# Antibody substitutions against a TIGR02450 family Trp-rich protein

The target is a TIGR02450 family Trp-rich protein: MQSRAIRKLLHSKWTAQQVVDKQKHFIVTKLIEPECPDAPISEVEIEAVMTKRSRIISWRELDNPSHWKRGW

The starting antibody Fv, numbered sequentially along each chain, is: VH: QVQLVQSGAEVKKPGASVKVSCKGSGYDFLDLAIHWVRQAPGQRLEWIGEIFLFDGVARYNQKFKGRVTLTVDISASTAYMELSSLRSEDTAVYYCARYEKGEEVREIWGQGTLVTVSS VL: DVVMTQSPLSLPVTPGEPASISCRSSQSLVSPDGLPEPNWYLQKPGQSPQLLIYGASNRASGVPDRFSGSGSGTDFTLKISRVEAEDVGVYYCMQMFQPPYTFGQGTKVEIK

The two are predicted to dock like this:
């Protein structure tokens, strides 16, 4: 159940609390497979809508309101 | 209109365990985490740990080293904190909280659960 | 662990006057992204804590604009431009830079 629930992160929308290089609105584009197959997914690829530039973050960082707000 | 409702006050003897529940009105997986915090009488707030809703993984304050277990039951929209090997210094009000991070940011707190450990 | 140190620990105030509370961290709270991390909370008598400020300077939902936060690095300040009677309680700063997340000792604000 929880591994299937993580798929709800895929395509979720997030707003960066500090805009850098016109990168304000982001979408999660990929769940990163862990090296250990039994480990929970801890990383995602998140893509800035305006620039199409991506980075890998720990998805647990999305909980911190100093960094992220939910939605656009 | 989001609320967190905690279980009632508990009185325990040293060495016992306590399990506090924290019920929401529907956990959304994108709410990410439930945090637990306690406050002993006259003392500062103290972070116990957090549990993430997607995978049930918890992160703990090492001060509680092996005595605390956080769990969540998504279908019941309820998070739990269990603290074992209770000591008198564990007497505190225990809170659950979560962030709501839409257009505006706020933090939703439970009403608190008094746990009294008396010898 | 990051230690958060508040001053003063007790702050008697007259309504209508400004108030200022300091918080110092034992290490820098600036993330690699450059964002300030500390939160400020008010705990009114008999109530659960409430979030006032997140990310050093952002007001939470519904928080009056008389509350403001500032600072960077290791030194942070909460200001109340004109204290009202409803502002009494204990104020806490909290770092959310790295686990374990830690709170200051609290500053008790009361009417003198």
């Amino acid at each position: 159940m929880q591994s299937r629930a993580i798929r709800k992160l895929l395509h979720s929308k997030w707003t960066a609390q500090q805009v850098v290089d016109k990168q304000k609105h982001f979408i999660v584009t990929k769940l990163i497979e862990p090296e250990c197959p039994d480990a929970p997914i801890s990383e995602v690829e998140i893509e800035a809508v305006m620039t199409k530039r991506s980075r890998i973050i720990s998805w647990r960082e999305l909980d911190n309101p100093s960094h992220w707000k939910r939605g656009w | 209109q989001v609320q967190l409702v905690q279980s009632g006050a508990e009185v325990k003897k040293p060495g016992a365990s306590v399990k506090v529940s924290c019920k929401g009105s529907g956990y959304d997986f994108l709410d990410l985490a439930i945090h637990w915090v306690r406050q002993a009488p006259g003392q500062r707030l103290e972070w116990i740990g957090e549990i993430f809703l997607f995978d049930g993984v918890a992160r703990y304050n090492q001060k509680f080293k092996g005595r605390v277990t956080l769990t969540v039951d998504i279908s019941a929209s309820t998070a739990y904190m269990e603290l074992s090997s209770l000591r008198s210094e564990d007497t505190a009000v225990y809170y659950c909280a979560r962030y709501e991070k839409g257009e505006e940011v706020r933090e939703i707190w439970g009403q608190g659960t008094l746990v009294t450990v008396s010898s | 662990d990051v230690v958060m140190t508040q001053s003063p620990l007790s702050l008697p105030v007259t309504p209508g006057e400004p108030a200022s509370i300091s918080c110092r961290s034992s290490q820098s709270l600036v993330s690699p992204d450059g964002l300030p991390e500390p939160n400020w909370y008010l705990q009114k008598p008999g109530q659960s804590p409430q979030l006032l400020i997140y990310g050093a300077s952002n007001r939470a939902s519904g928080v009056p604009d008389r509350f403001s936060g500032s600072g960077s690095g290791t030194d942070f300040t909460l200001k109340i431009s004109r204290v009202e009677a409803e502002d009494v309680g204990v104020y806490y700063c909290m770092q959310m830079f790295q686990p374990p997340y830690t709170f200051g000792q609290g500053t008790k604000v009361e009417i003198k």

Every structure and every effect on binding below is a computed estimate, and none is a measurement.

## 1. Heavy-chain Y99N

Heavy-chain Y99, in CDR-H3, rests against P65 in a target loop. This design replaces it with asparagine.

Predicted binding is greatly reduced, so the starting sequence remains the parent. The antibody can no longer be placed reliably on the target. Aromatic rings stack well on proline, and a short polar amide probably cannot supply that surface.

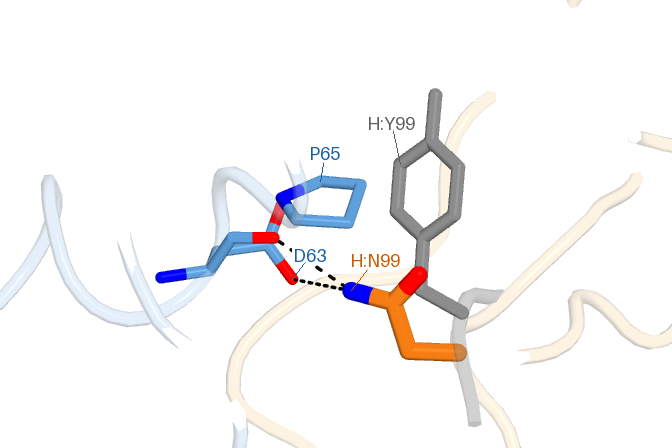
Heavy-chain Y99N near target D63 and P65, with the old side chain gray, the new one orange and target residues blue. Dashes in these pictures mark polar contacts in a single prediction; the discussion ignores those that don't recur across predictions.

## 2. Heavy-chain F54I

In CDR-H2, heavy-chain F54 contacts target A5, I6, L9 and W59, a hydrophobic patch of helical residues. Here it becomes isoleucine.

Predicted binding is greatly improved, and F54I enters the parent sequence. Isoleucine gives up A5 but still meets I6, L9 and W59. The patch may accommodate a compact aliphatic group more easily than a broad, rigid ring.

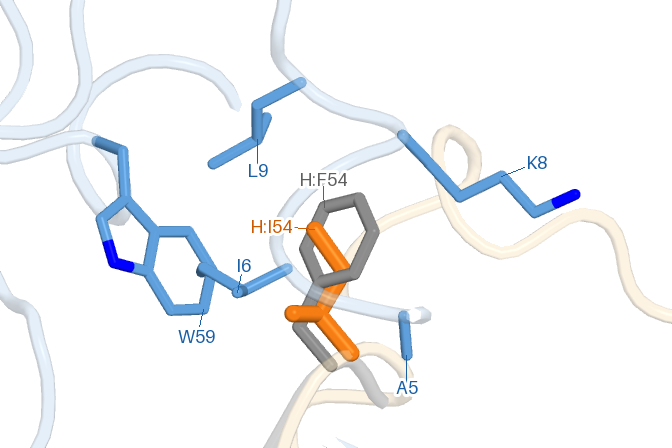
Heavy-chain F54I with target A5, I6, K8, L9 and W59.

## 3. Heavy-chain K101L and light-chain L35K

Heavy-chain K101 in CDR-H3 becomes leucine, and light-chain L35 in CDR-L1 becomes lysine. K101 lies against target D63 and P65 and hydrogen-bonds to the backbones of L62 and R70. L35 touches target Q18 and H67.

The pair sharply reduces predicted binding, and neither substitution is kept. No dependable model of the complex emerges. Losing a hydrogen-bond donor or putting charge at a packing site could each be costly, and this design cannot separate them.

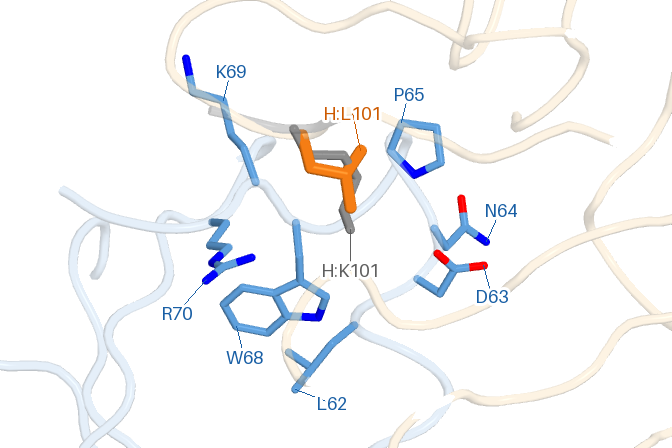
Heavy-chain K101L with target L62, D63, P65 and R70.

## 4. Light-chain E37S

Serine replaces light-chain E37, a CDR-L1 residue that hydrogen-bonds to target N64 and H67 and also leans on H67.

Predicted binding is improved, and the parent sequence takes up E37S. The serine only grazes target S66, so the contacts do not explain the gain. One possibility is that burying a charged glutamate costs more than its hydrogen bonds repay.

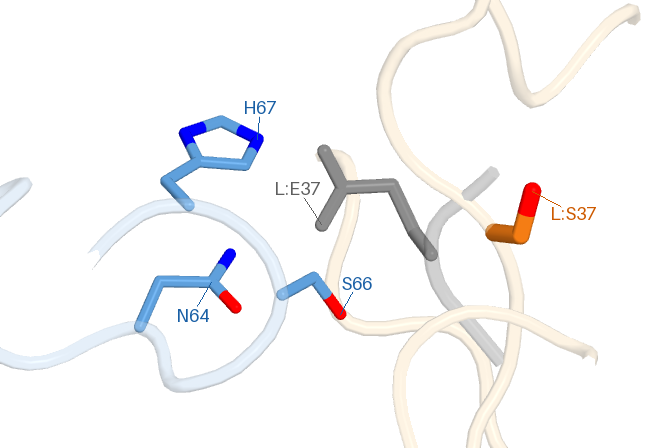
Light-chain E37S beside target N64, S66 and H67.

## 5. Heavy-chain K101L

Now K101L is made alone. In the parent sequence, the lysine hydrogen-bonds to the backbone of target L62 and D63, contacts D63 and P65, and pairs its own backbone with that of R70.

Predicted binding is strongly reduced, so lysine stays. Leucine preserves the packing and the R70 bond but cannot donate to L62 or D63. Heavy-chain L32 and A33 also lose contacts, while the light chain gains some. The lysine's amino group probably serves as an anchor that packing cannot replace.

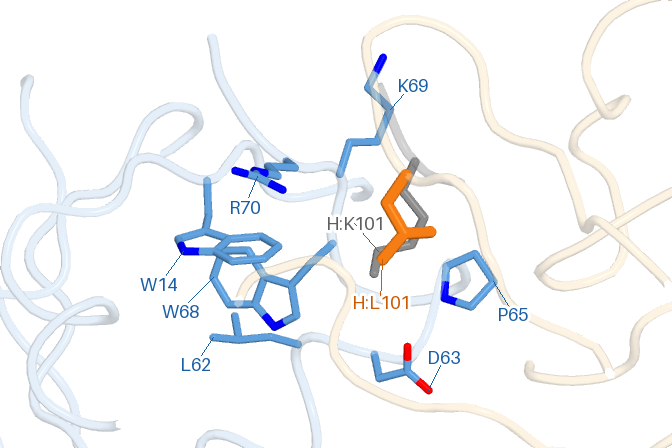
Heavy-chain K101L among target W14, L62, D63, P65 and R70.

## 6. Heavy-chain D55S

Heavy-chain D55, in CDR-H2, forms a salt bridge with target R60 and sits against W59. The substitution is to serine, which is small, polar and neutral.

The result is a large reduction in predicted binding, and D55 is retained. The modelled complex is too uncertain to assign contacts. A hydroxyl is likely a poor stand-in for a negative charge facing arginine.

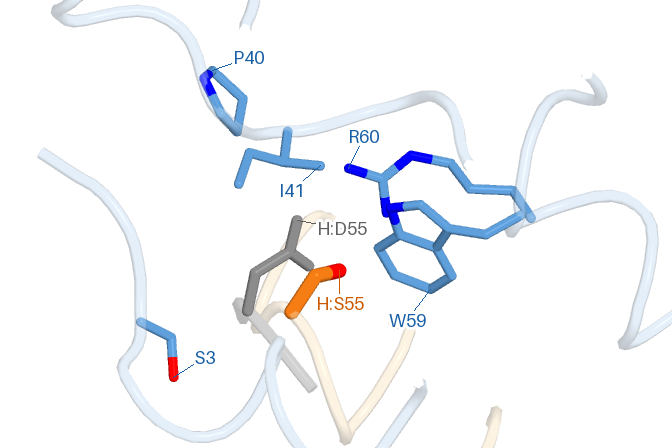
Heavy-chain D55S, laid onto the earlier design's pose, with target P40, W59 and R60.

## 7. Light-chain Y54H

Light-chain Y54 is a framework residue that contacts target P65, as heavy-chain Y99 does. It changes to histidine.

Predicted binding is reduced, and the parent sequence keeps tyrosine. Histidine still touches P65 and adds a hydrogen bond to its backbone. Among other shifts, heavy-chain V105 gains contact with P65 while heavy-chain K101 loses it. The smaller, more polar ring may cover the proline less well.

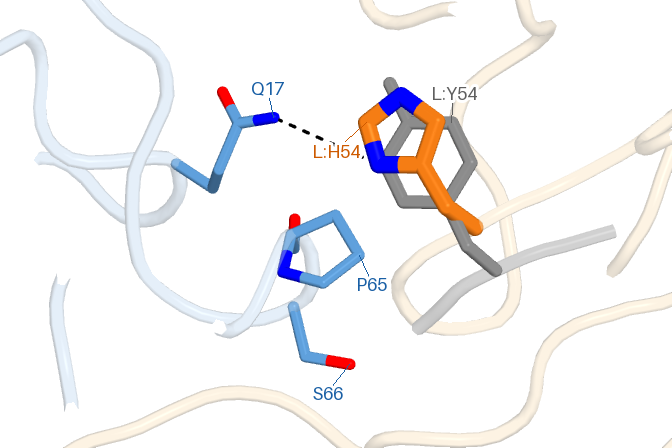
Light-chain Y54H with target Q17, P65 and S66.

## 8. Heavy-chain D55L

Heavy-chain D55, which touches target W59 and pairs with R60, is replaced this time by hydrophobic leucine.

Predicted binding is again greatly reduced, and the substitution is dropped. No trustworthy binding geometry is found. Since a polar and a nonpolar neutral residue both fare badly, the charge pairing with R60 is the likely requirement.

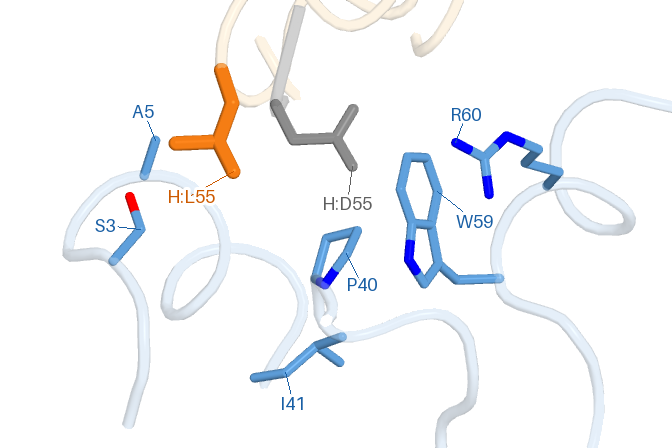
Heavy-chain D55L near target P40, I41, W59 and R60.

## 9. Heavy-chain F52I

The ring of heavy-chain F52, in CDR-H2, lies against W59 and R60 on a target helix. It becomes isoleucine, the exchange made earlier at heavy-chain position 54.

Here predicted binding is severely reduced, so F52 remains. The prediction does not settle on a clear complex. Tryptophan and arginine both offer flat surfaces, which probably suit a ring better than a branched chain.

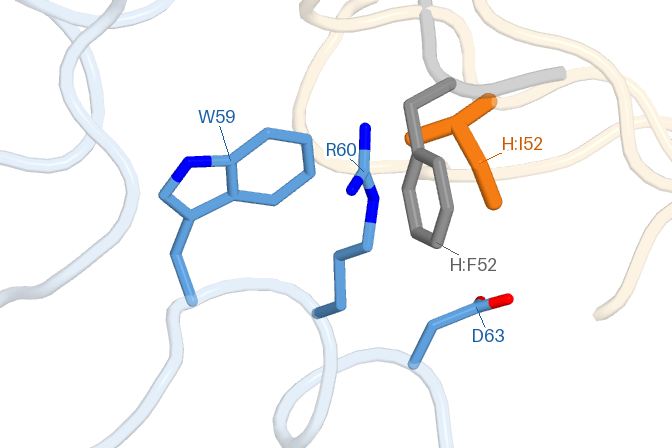
Heavy-chain F52I with target W59, R60 and D63.

## 10. Heavy-chain R59Y

Heavy-chain R59, also in CDR-H2, makes only glancing contact with target R60. Tyrosine takes its place, removing a positive charge near that arginine.

This reduces predicted binding and is not carried forward. The tyrosine settles against R60, but heavy-chain V57 loses its contact there, and heavy-chain L32 loses target W59. The new ring may be displacing more useful packing.

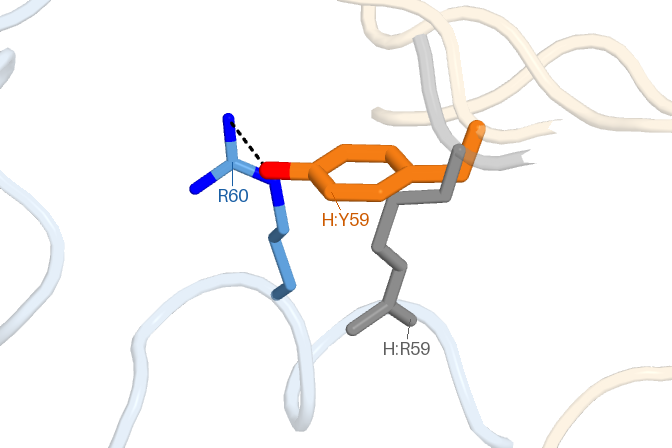
Heavy-chain R59Y beside target R60.

## 11. Heavy-chain L30T and light-chain S37T

Two residues become threonine. Heavy-chain L30, in CDR-H1, contacts target L9 and R70, while light-chain S37 just brushes target S66.

Predicted binding is reduced, and both substitutions are set aside. T30 hydrogen-bonds to R70, but the leucine's packing disappears, as does the salt bridge from heavy-chain D28 to R70. T37 only skims target S66 and H67. The heavy-chain changes look more disruptive, though either substitution could contribute.

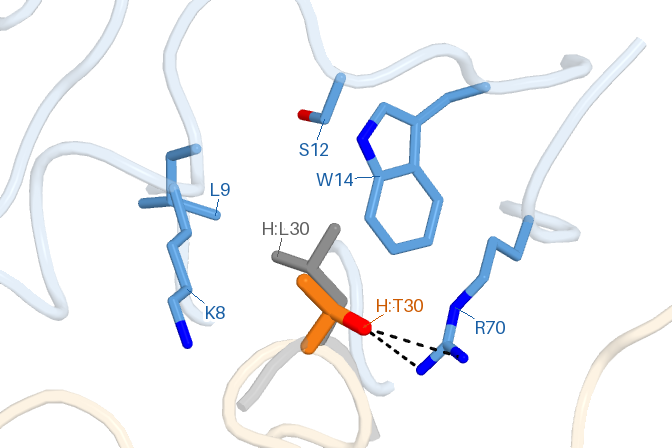
Heavy-chain L30T with target K8, L9, S12, W14 and R70.

## 12. Heavy-chain K101R

Arginine replaces heavy-chain K101, preserving the positive charge of the side chain that bonds to the backbone of target L62 and D63 and touches P65.

Predicted binding is greatly reduced, and lysine is kept. Arginine retains the hydrogen bonds, forms a salt bridge with D63 and shifts its packing from P65 to target K69 and R70. Heavy-chain L32 loses target W59, as with K101L. These contacts hardly explain so large a drop, but the site may need lysine's slim shape as well as its charge.

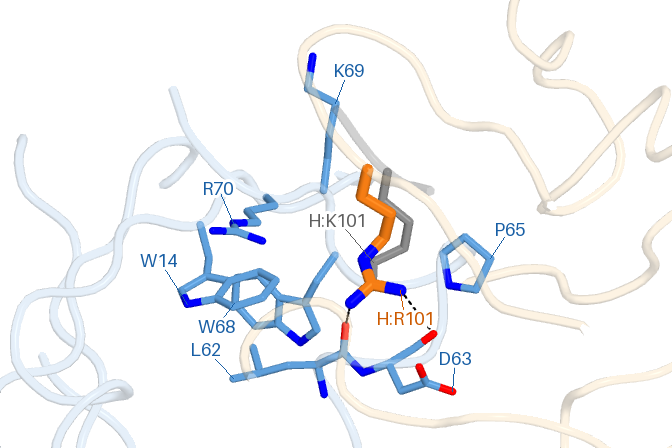
Heavy-chain K101R among target L62, D63, P65, K69 and R70.

## 13. Heavy-chain I54L and light-chain P38L

This design introduces two leucines. Heavy-chain I54 contacts target I6, L9 and W59 and has a backbone hydrogen bond to S3. Light-chain P38, in CDR-L1, has no consistent target contact.

Together they improve predicted binding, and both join the parent sequence. Heavy-chain L54 loses the S3 bond but extends its packing to target A5. Light-chain L38 scarcely reaches target S66, yet its neighbors D33, P36 and S37 gain polar contacts with target R55, S66 and N64, respectively. A better hydrophobic fit, a CDR-L1 loop freed from proline's constraint, or both may be responsible.

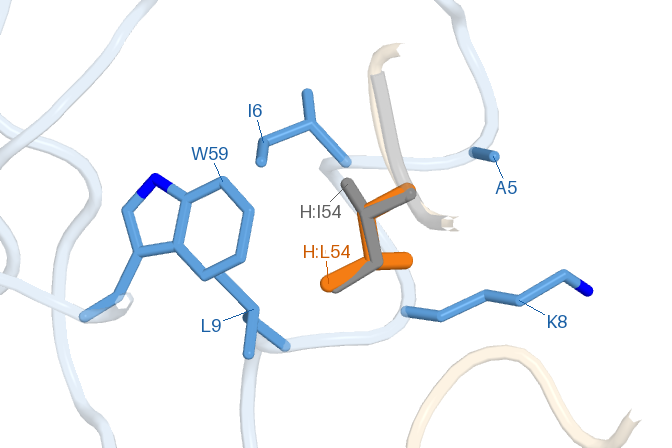
Heavy-chain I54L with target A5, I6, K8, L9 and W59.

## 14. Heavy-chain V57W

Heavy-chain V57, in CDR-H2, touches target P40 and R60. It is exchanged for the much larger tryptophan.

Predicted binding is essentially unchanged, and valine stays. Tryptophan keeps the R60 contact and loses P40. The position seems to have room for bulk without rewarding it.

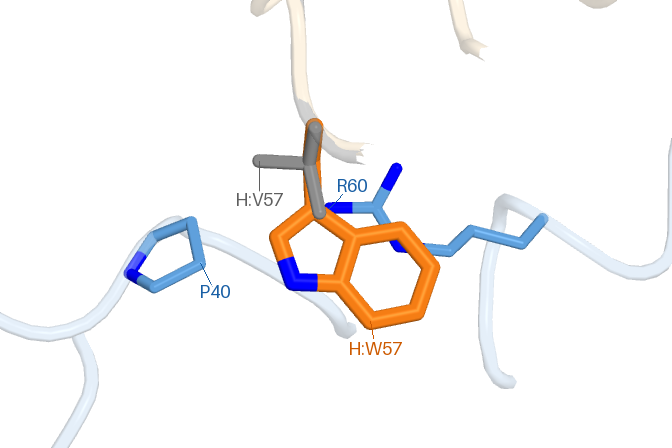
Heavy-chain V57W near target P40 and R60.

## 15. Heavy-chain F52Q

Glutamine now replaces heavy-chain F52, putting a polar amide where the ring meets target W59 and R60.

A large reduction in predicted binding follows, leaving the parent sequence as it is. Glutamine reaches both residues, but heavy-chain L32 loses W59, heavy-chain V57 loses target P40 and R60, and heavy-chain R59 comes close to the like-charged R60. Taken with F52I, this suggests that the ring supports the packing around it.

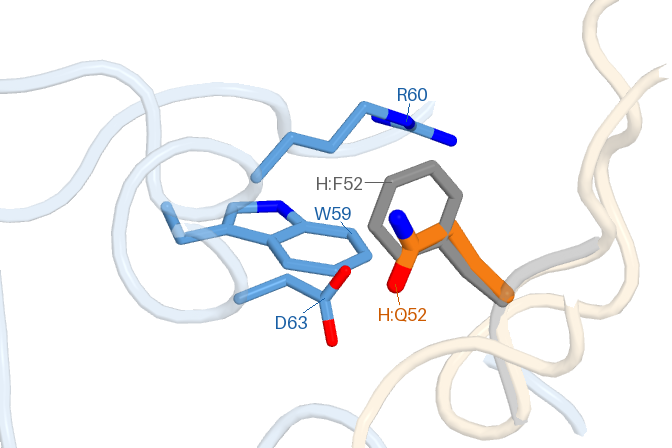
Heavy-chain F52Q with target W59, R60 and D63.

## 16. Heavy-chain L32F and light-chain Y54F

Heavy-chain L32, in CDR-H1, nestles among target W14, W59, L62 and D63, and light-chain Y54 rests on target P65. Both become phenylalanine.

Predicted binding is reduced, so neither is adopted. F32 keeps the leucine's contacts and reaches target L9, which heavy-chain L30 no longer touches. Light-chain F54 stays on P65. Crowding in CDR-H1 is plausible, but the missing tyrosine hydroxyl could also matter.

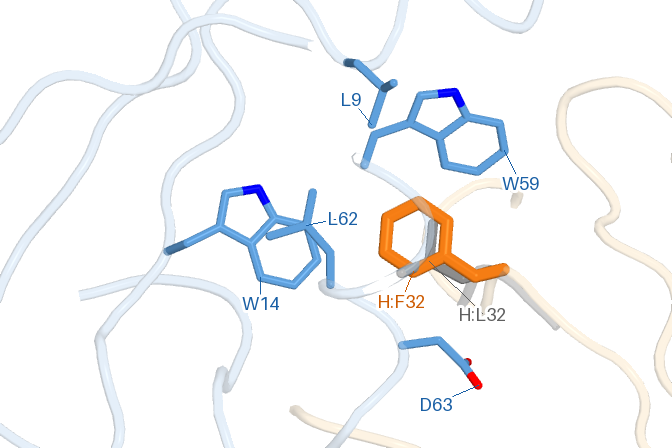
Heavy-chain L32F among target L9, W14, W59, L62 and D63.

## 17. Heavy-chain Y99F and light-chain S37G

Heavy-chain Y99, lying on target P65, becomes phenylalanine. Light-chain S37, which now hydrogen-bonds to target N64 and H67, becomes glycine.

The pair leaves predicted binding about unchanged, and the parent sequence stands. F99 still covers P65, while G37 makes only faint contact with target S66. Unless the effects cancel, neither hydroxyl is essential. Alongside Y99N, this points to the ring as the useful part of Y99.

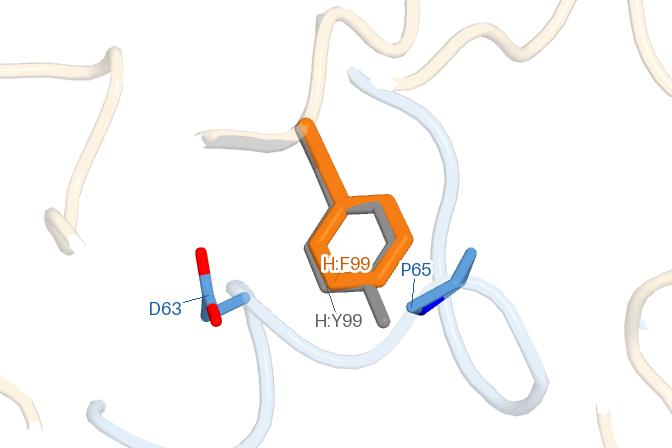
Heavy-chain Y99F beside target D63 and P65.

## What the predictions favor

The best sequence is design 13, which carries heavy-chain F54L and light-chain E37S and P38L. Its predicted binding is greatly improved over the start.

Its sequence is: VH: QVQLVQSGAEVKKPGASVKVSCKGSGYDFLDLAIHWVRQAPGQRLEWIGEIFLLDGVARYNQKFKGRVTLTVDISASTAYMELSSLRSEDTAVYYCARYEKGEEVREIWGQGTLVTVSS VL: DVVMTQSPLSLPVTPGEPASISCRSSQSLVSPDGLPSLNWYLQKPGQSPQLLIYGASNRASGVPDRFSGSGSGTDFTLKISRVEAEDVGVYYCMQMFQPPYTFGQGTKVEIK

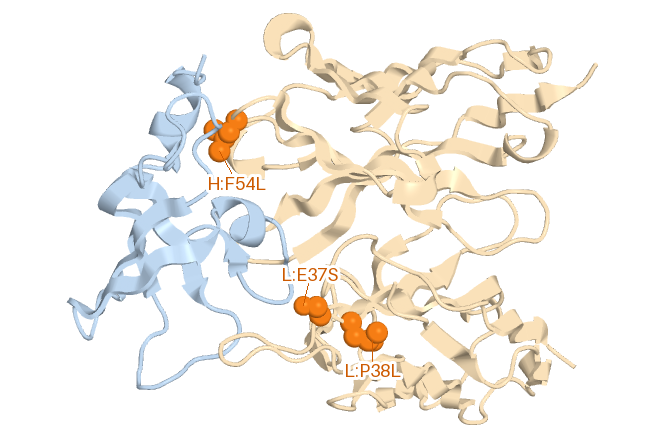
The whole final complex, with the target pale blue, the binder pale orange and side chains that differ from the start as orange spheres.

Against the target's helices, the predictions favor hydrophobic side chains of particular shapes. The patch around target I6, L9 and W59 prefers leucine or isoleucine to phenylalanine at heavy-chain position 54. Target W59 and R60 are best served by an aromatic ring at heavy-chain position 52 and a negative charge at 55. Heavy-chain L30 and L32 appear worth keeping, although each is varied only in a pair.

Around target L62 to H67, the predictions favor lysine at heavy-chain position 101, with an aromatic ring at heavy-chain position 99 and tyrosine at light-chain position 54 covering target P65. Light-chain position 37 suits a small neutral residue, and leucine at 38 is favored at least in combination with heavy-chain L54.

The substitutions to avoid are those that remove the rings at heavy-chain positions 52 and 99, neutralize heavy-chain D55, or replace heavy-chain K101, even with arginine. New aromatic rings bring no predicted benefit at heavy-chain position 57 and a predicted cost at 59.